A helical minibinder against a cyanobacterial DUF29 protein

The starting design is an 81-residue minibinder that lays two helices against a DUF29 domain-containing protein from Cyanophyceae. All structures and binding effects here are computed, not measured.

Target sequence: MQSLKKVNLKDLYNEDYLAWYEVTLEQIKRKNITDLDLDSLKEVLENLVRDIKRSGESYLKQIIIHLLLIEYWDSEKINHRHWAAEITNFRDELETDMTNNLRKHLEKERENIYKKSVKYVLIKTGLNKKIFPNQCPYTLVQLLDDNWFPHNIDLTKFYP

Starting binder: SLLDKIYELMELLFELLKELREAREERREVKKSGGEDSEEEAEELKEEIQELHEAIEETLEMLEDAWEEYREKKEKKEKKQ

Predicted complex (target, then binder):
Amino acid sequence: MQSLKKVNLKDLYNEDYLAWYEVTLEQIKRKNITDLDLDSLKEVLENLVRDIKRSGESYLKQIIIHLLLIEYWDSEKINHRHWAAEITNFRDELETDMTNNLRKHLEKERENIYKKSVKYVLIKTGLNKKIFPNQCPYTLVQLLDDNWFPHNIDLTKFYP
Amino acid sequence: SLLDKIYELMELLFELLKELREAREERREVKKSGGEDSEEEAEELKEEIQELHEAIEETLEMLEDAWEEYREKKEKKEKKQ
């Protein structure tokens, strides 16, 4: 009999993923339904889903930040190619873990993430707040489209 | 049985989650290495990760359906006195 029966799986997931995986799998293999109920299962799955959502929000924020830098920070055009490459990588990472649930979550959070992105860009650049739209000027489709960039960058000159 | 189906779905779910973690870690390592075939390997792993996400979502839906059926049958037995 394992002393792990009283382990809080939610806390363990946050502290030691490998231990969490091993404990949880062992409980399932023992087929002890009295140790599992719907609420306990939901807590385990919610922790996993939360980590995926946090990663997705971070990548979307990075995409928005770099699009704002390209579109509004004209004095730094020498960096626009670098930022476009960063966006391409962030889109690739986000697409790799994309699910219907993540897409719906990101659409719900898009405006909040935009507001945070503008705050970061203002601090980084010193630009005037008034030049930035009050609402996110980018749709989620545009944000996730590998081929889409603001009109002030021409990527065709960089393809062999 | 229904309970056996629930346990089988839970085991499948956790195996898929393990595979997802491993594939994501491998993809990061491949992209860091920059080897001659690293871009092709990263793309293959991306497809695998996307398939794992789809399988996980399908498994979760089946598990939720089985749990709902289990609760409904338990409630019906308790009402038949």
């Amino acid at each position: 009999m394992q002393s792990l029966k009283k382990v809080n799986l939610k806390d363990l997931y946050n502290e030691d993923y490998l231990a969490w995986y091993e404990v949880t799998l062992e409980q399932i293999k023992r087929k002890n339904i009295t140790d599992l109920d719907l609420d306990s299962l939901k807590e385990v799955l919610e922790n996993l889903v939360r980590d995926i959502k946090r990663s997705g929000e971070s990548y979307l924020k990075q995409i928005i930040i770099h699009l704002l830098l390209i579109e509004y920070w004209d004095s730094e055009k020498i960096n626009h190619r670098h930022w476009a490459a960063e966006i391409t990588n962030f889109r690739d990472e986000l697409e790799t873990d994309m699910t219907n649930n993540l897409r719906k979550h990101l659409e719900k959070e898009r405006e909040n993430i935009y507001k945070k992105s503008v705050k970061y860009v203002l601090i980084k650049t010193g630009l005037n707040k008034k030049i930035f739209p009050n609402q996110c000027p980018y749709t989620l489709v545009q944000l996730l489209d590998d081929n889409w960039f603001p009109h002030n960058i021409d990527l065709t000159k960089f393809y062999p | 049985s229904l309970l056996d189906k629930i346990y089988e779905l839970m085991e499948l779910l956790f195996e898929l989650l393990k595979e997802l973690r491993e594939a994501r870690e491998e993809r990061r390592e491949v992209k860091k290495s920059g080897g001659e075939d690293s871009e092709e390997e990263a793309e293959e792993l991306k497809e695998e990760i996307q398939e794992l996400h789809e399988a996980i979502e399908e498994t979760l839906e089946m598990l939720e359906d089985a749990w709902e059926e289990y609760r409904e049958k338990k409630e019906k037995k308790e009402k038949k006195q």

The binder's Tyr7, Met10, Phe14 and Leu17 on helix 1, with Leu60 and Trp67 on helix 2, cover a largely hydrophobic target surface. Charged and polar side chains from both helices meet the target's acidic stretch from Asp92 to Thr99. Each mutant carries swaps in the binder and is compared with the parent, the best design so far.

The first mutant combines F14Q and R27S on helix 1. Phe14 rests against target Trp20, Tyr21, Thr24 and Ile28, while Arg27 forms salt bridges with target Asp92 and Glu93 and a hydrogen bond to Thr96. Predicted binding is far weaker, and the parent stays. No reliable pose emerges. Losing either the aromatic packing or the charge pairing could be responsible.

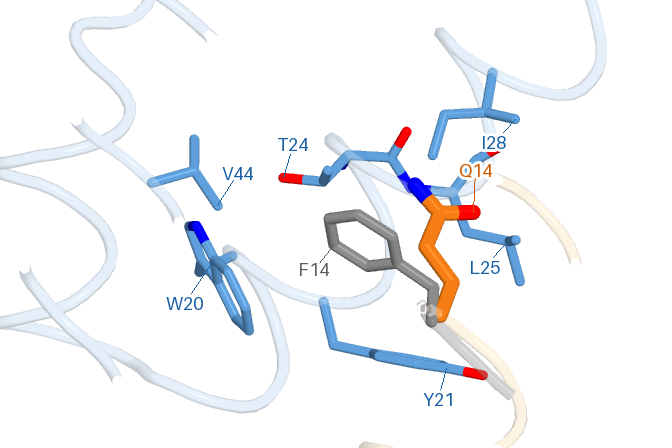
F14Q overlaid on the parent's pose near target Trp20, Tyr21, Thr24 and Ile28, with the old side chain gray, the new one orange and target residues blue. Each close-up shows one of several predicted models, with close polar atoms joined by dashes; a bond that most other predictions lack is treated as absent in the text.

H53N replaces a helix 2 histidine that hydrogen-bonds to target Asp97 and lies against Thr99. Predicted affinity increases, and this becomes the parent. Asn53 only grazes target Thr96, Asp97 and Thr99. Helix 1 gains contacts with target Leu18, Tyr21 and Ile28 but loses its salt bridges to Glu93. The smaller side chain may let the whole binder settle differently.

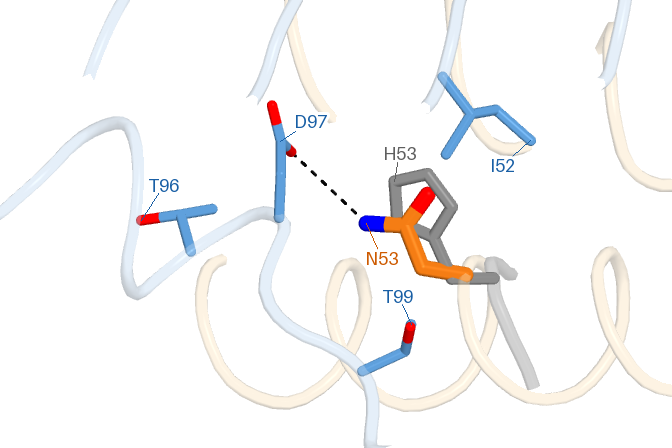
H53N beside target Thr96, Asp97 and Thr99.

Next come L17N and R21S on helix 1. Leu17 lightly brushes target Tyr17, Tyr21 and Leu48, and Arg21 leans on target Leu18. Predicted affinity decreases sharply, so both swaps are dropped. The mutant cannot be placed with confidence. Asparagine may be a poor fit for these nonpolar surroundings, though the two effects are not separated.

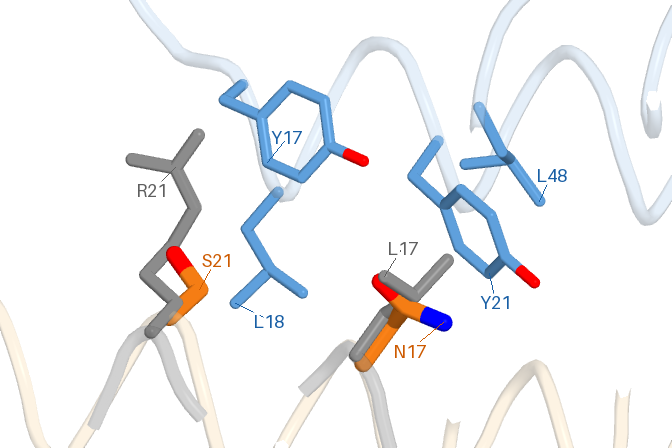
L17N and R21S with target Tyr17, Leu18, Tyr21 and Leu48.

K31R, Q50E and I56V span both helices. Binder Lys31 pairs with target Asp92, Gln50 hydrogen-bonds to the backbone of target Glu95 and touches Thr96, and Ile56 has no lasting target contact. Predicted binding is much weaker, and the parent stands. There is no dependable pose to inspect. Glutamate cannot donate glutamine's hydrogen bond and adds negative charge near an acidic surface, which is one possible cause.

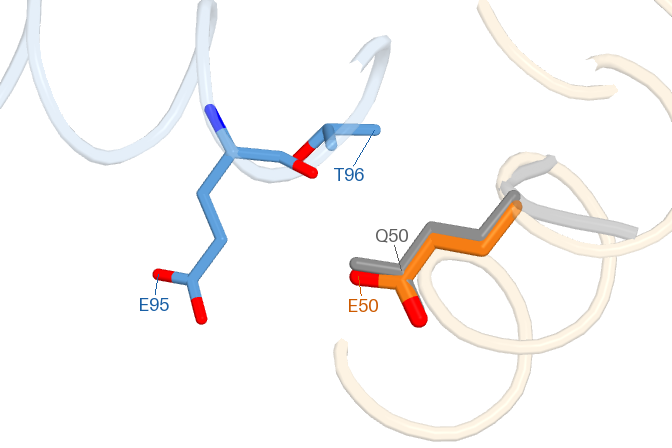
Q50E superimposed on the parent's pose beside target Glu95 and Thr96.

M10L and E57D each alter a different patch. Met10 sits against target Ile28 and Leu41, while Glu57 hydrogen-bonds to target Thr99 and Asn101. Predicted binding is stronger, and both swaps carry forward. Leu10 and Asp57 keep the same partners, so the contacts offer no explanation. Less flexible side chains may make those interactions at a lower cost.

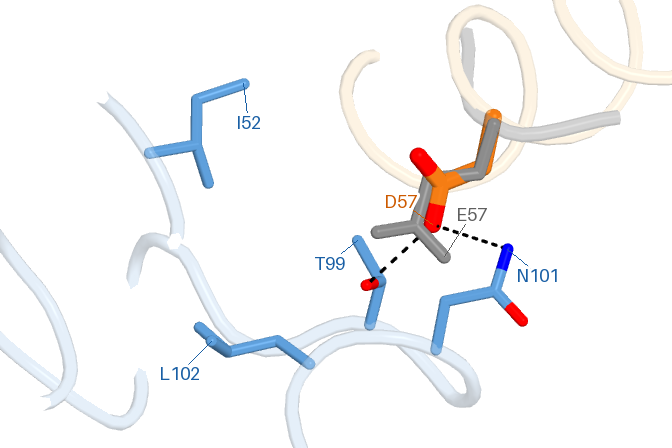
E57D near target Thr99, Asn101 and Leu102.

E11G, E54Q and E61D replace three glutamates. Glu11 on helix 1 skims target Leu25, Ile28 and Lys29. On helix 2, Glu54 touches target Thr99 and bonds to the Asn100 backbone, and Glu61 bonds to target Asn101. Predicted affinity increases, giving a new parent. Both hydrogen bonds persist, and Gly11 just reaches target Ile28. Binder Lys46 gains a salt bridge to target Glu95, and Asp57 a bond to the target's Asn101 backbone. Less negative charge may suit this acidic site, but no single swap can be credited.

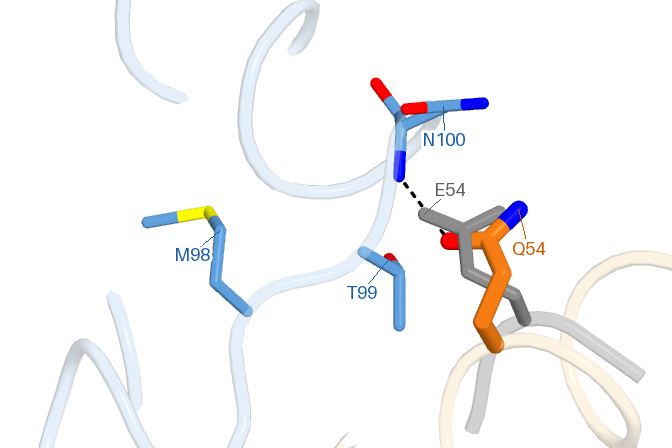
E54Q alongside target Met98, Thr99 and Asn100.

R21P, D57A and L60M arrive together. Arg21 makes glancing contact with target Tyr17 and Leu18, Asp57 touches target Thr99 and bonds to Asn101, and Leu60 meets target Leu45. The result is far weaker predicted binding, and the mutant is set aside. Pro21 has no stable partner, Ala57 retains only contact with target Thr99, and Met60 lies on target Leu48 and Val49. A proline within helix 1 and the lost hydrogen bonds are both plausible causes.

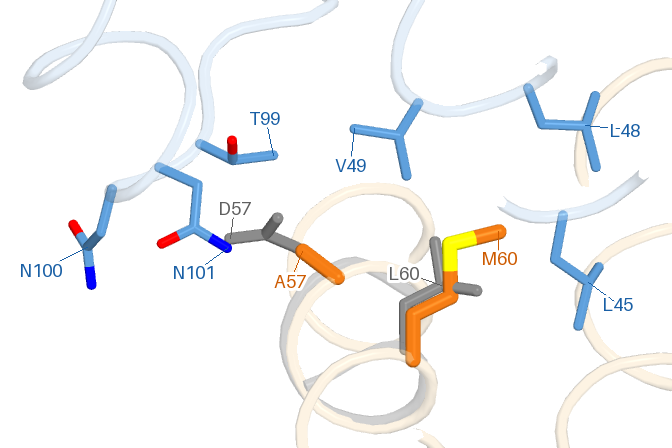
D57A and L60M with target Leu45, Leu48, Val49, Thr99 and Asn101.

W67Y changes the helix 2 ring lying against target Leu38 and Lys42. Predicted affinity is about the same, so Trp67 stays. Tyr67 preserves both contacts and adds a hydrogen bond to target Asp39. Either ring seems able to supply the packing, and the extra bond brings no evident net gain.

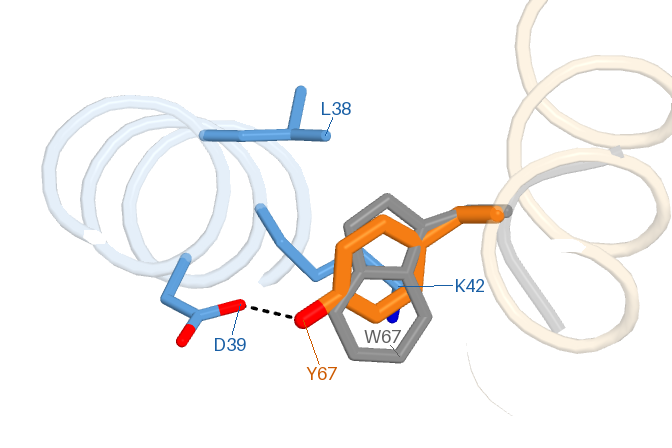
W67Y next to target Leu38, Asp39 and Lys42.

Y7V is paired with E43K. Tyr7 contacts target Ile28, Lys31 and Ile33 and hydrogen-bonds to the backbone of the latter two, while Glu43 on helix 2 has no consistent partner. Predicted binding is stronger, and both swaps are kept. Val7 holds the same packing without the hydrogen bonds, and Lys43 makes no lasting contact. Nearby, binder Leu3 gains target Ile33, Leu10 gains target Leu45, and Leu13 shifts from target Leu45 to Leu48. Binder Asp4 and Phe14 lose target Lys31 and Trp20, respectively. Repacking of helix 1, a more favorable overall charge, or both may account for the gain.

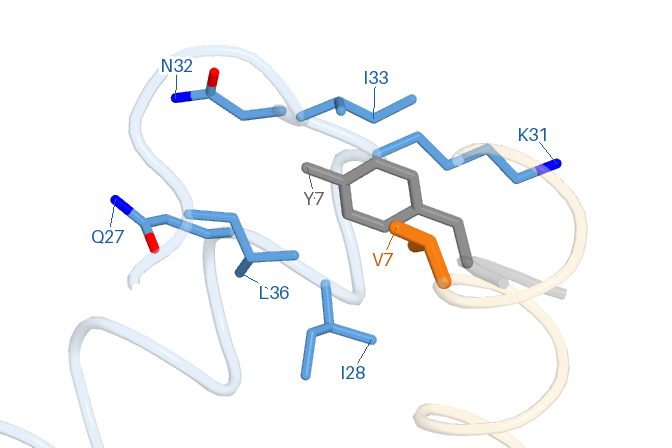
Y7V among target Ile28, Lys31, Ile33 and Leu36.

R24K exchanges the helix 1 arginine that pairs with target Asp97. Predicted binding is essentially unchanged, and Arg24 remains. Lys24 forms the same salt bridge, although binder Asn53 loses a hydrogen bond to that aspartate. Either positive side chain appears adequate.

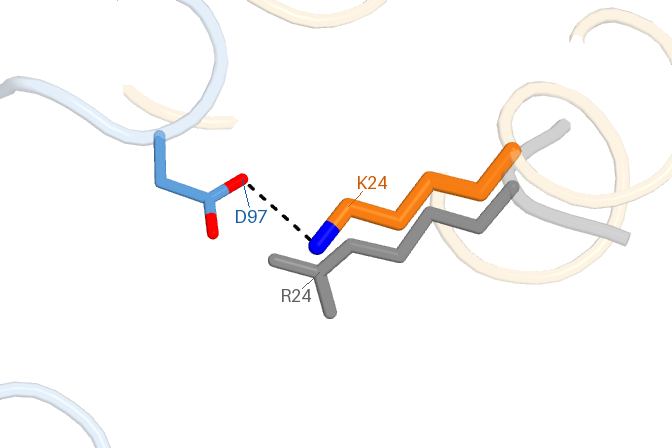
R24K facing target Asp97.

L13Y puts an aromatic ring on helix 1 where leucine touches target Leu48. Predicted affinity decreases greatly, and Leu13 is retained. Tyr13 reaches target Leu45 and Leu48, but binder Leu10 loses the former, and binder Leu17 and Leu60 lose the latter. The ring probably crowds out its neighbors. Binder Arg71 also comes close to the like-charged target Lys42.

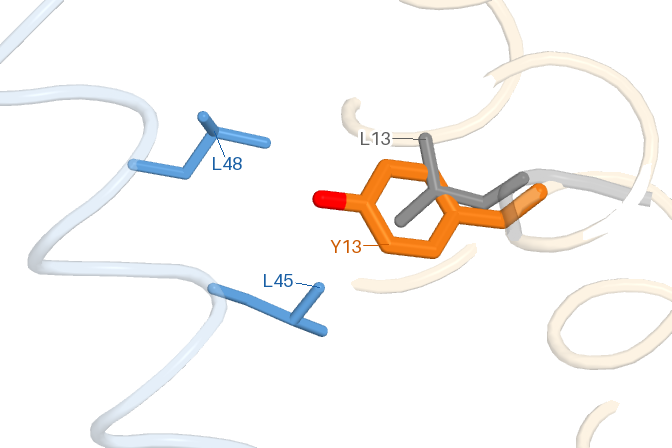
L13Y against target Leu45 and Leu48.

E8D and E39K follow. Glu8 on helix 1 only brushes target Lys31, and Glu39 on helix 2 has no regular target contact. Predicted affinity holds about level, leaving the parent in place. Asp8 forms a salt bridge with target Lys31, while Lys39 finds no partner. The new bridge may be too exposed to water to add much.

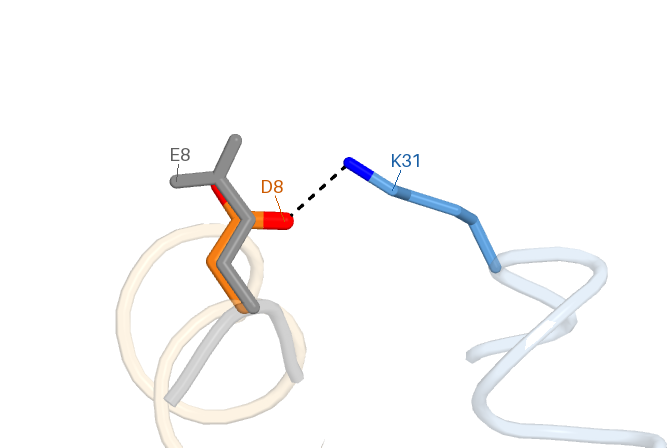
E8D beside target Lys31.

S1G, D57E and D61N alter the binder's free N-terminus and two helix 2 aspartates. Asp57 bonds to target Thr99 and Asn101, and Asp61 also bonds to Asn101. Predicted binding is similar, and none is adopted. Gly1 stays free, Glu57 keeps bonds to target Thr99 and the Asn101 backbone, and Asn61 still bonds to Asn101. This patch seems to accept more than one polar arrangement.

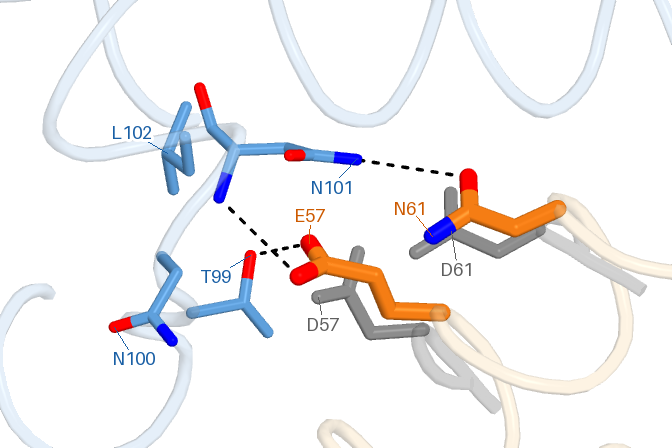
D57E and D61N near target Thr99, Asn100 and Asn101.

D61N now appears with K79A. Asp61 bonds to target Asn101, while Lys79, near the end of helix 2, lacks a target partner. There is no clear change in predicted affinity, and the parent continues. Asn61 keeps the bond and Ala79 remains unengaged, suggesting that position 61 does not need a charge.

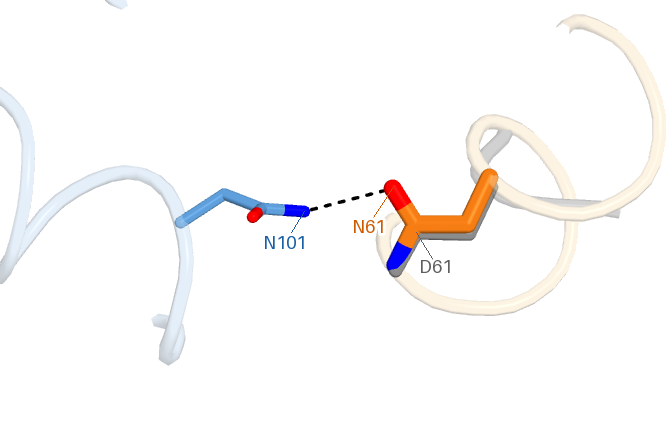
D61N with target Asn101.

L60W enlarges a helix 2 residue resting on target Leu48 and Val49. Predicted binding becomes far weaker, so Leu60 stays. Trp60 contacts target Leu45, Glu46 and Val49, while binder Leu3 and Val7 lose target Ile33, and Leu13 loses target Leu48. Despite some new contacts elsewhere, the bulky indole probably pushes helix 1 out of position.

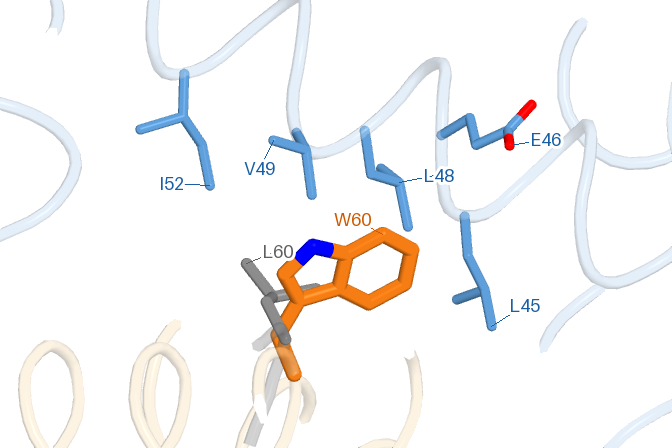
L60W among target Leu45, Glu46, Leu48 and Val49.

R21A and E25Q replace helix 1 residues with no persistent target contact in the parent. Predicted affinity is about unchanged, and neither is kept. The new side chains do not engage the target either. Arg21 thus looks dispensable here, hinting that the earlier losses involving it arose from the particular replacement or the accompanying swaps.

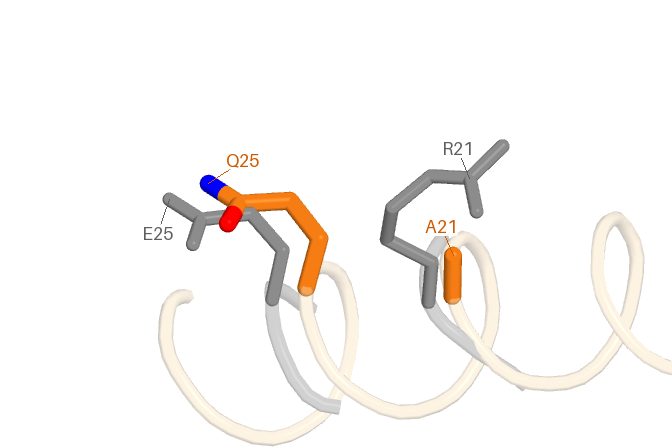
R21A and E25Q, with no target residue near enough to draw.

The best design overall carries Y7V, M10L, E11G, E43K, H53N, E54Q, E57D and E61D. Its predicted binding is far stronger than that of the start, and its interface is modelled with confidence.

Final binder: SLLDKIVELLGLLFELLKELREAREERREVKKSGGEDSEEEAKELKEEIQELNQAIDETLDMLEDAWEEYREKKEKKEKKQ

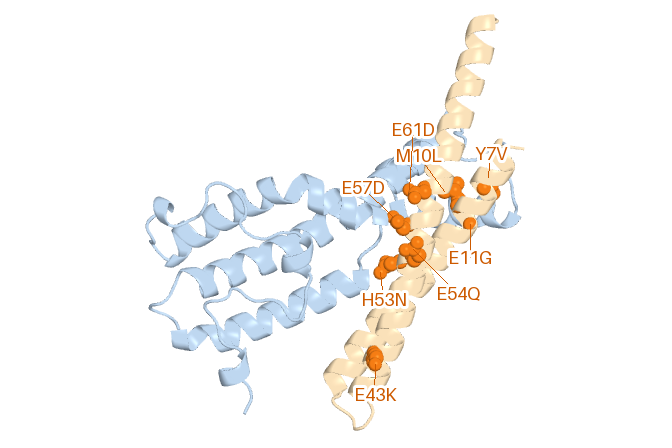
The final complex, with the target pale blue, the binder pale orange and side chains that differ from the start as orange spheres.

The predictions favor modestly sized aliphatic side chains at binder positions 3, 7, 10, 13, 17, 60 and 63, covering target Ile28, Ile33, Leu41, Leu45, Leu48 and Val49. Aromatic rings fit at position 14, against target Tyr21, and at 67, where tryptophan or tyrosine covers target Leu38.

Facing target Asp92, Glu93, Glu95 and Asp97, the favored design has positive side chains at binder positions 24, 27, 31 and 46 and neutral amides at 50 and 53. Asn53 is the only gain traced to a single swap. Hydrogen-bonding side chains at 57 and 61 suit target Thr99 and Asn101.

The predictions argue most directly against large aromatics at 13 and 60. Polar residues at 14 or 17, serine at 27, glutamate at 50, alanine at 57 and proline within helix 1 also look risky, though each appears only alongside other swaps.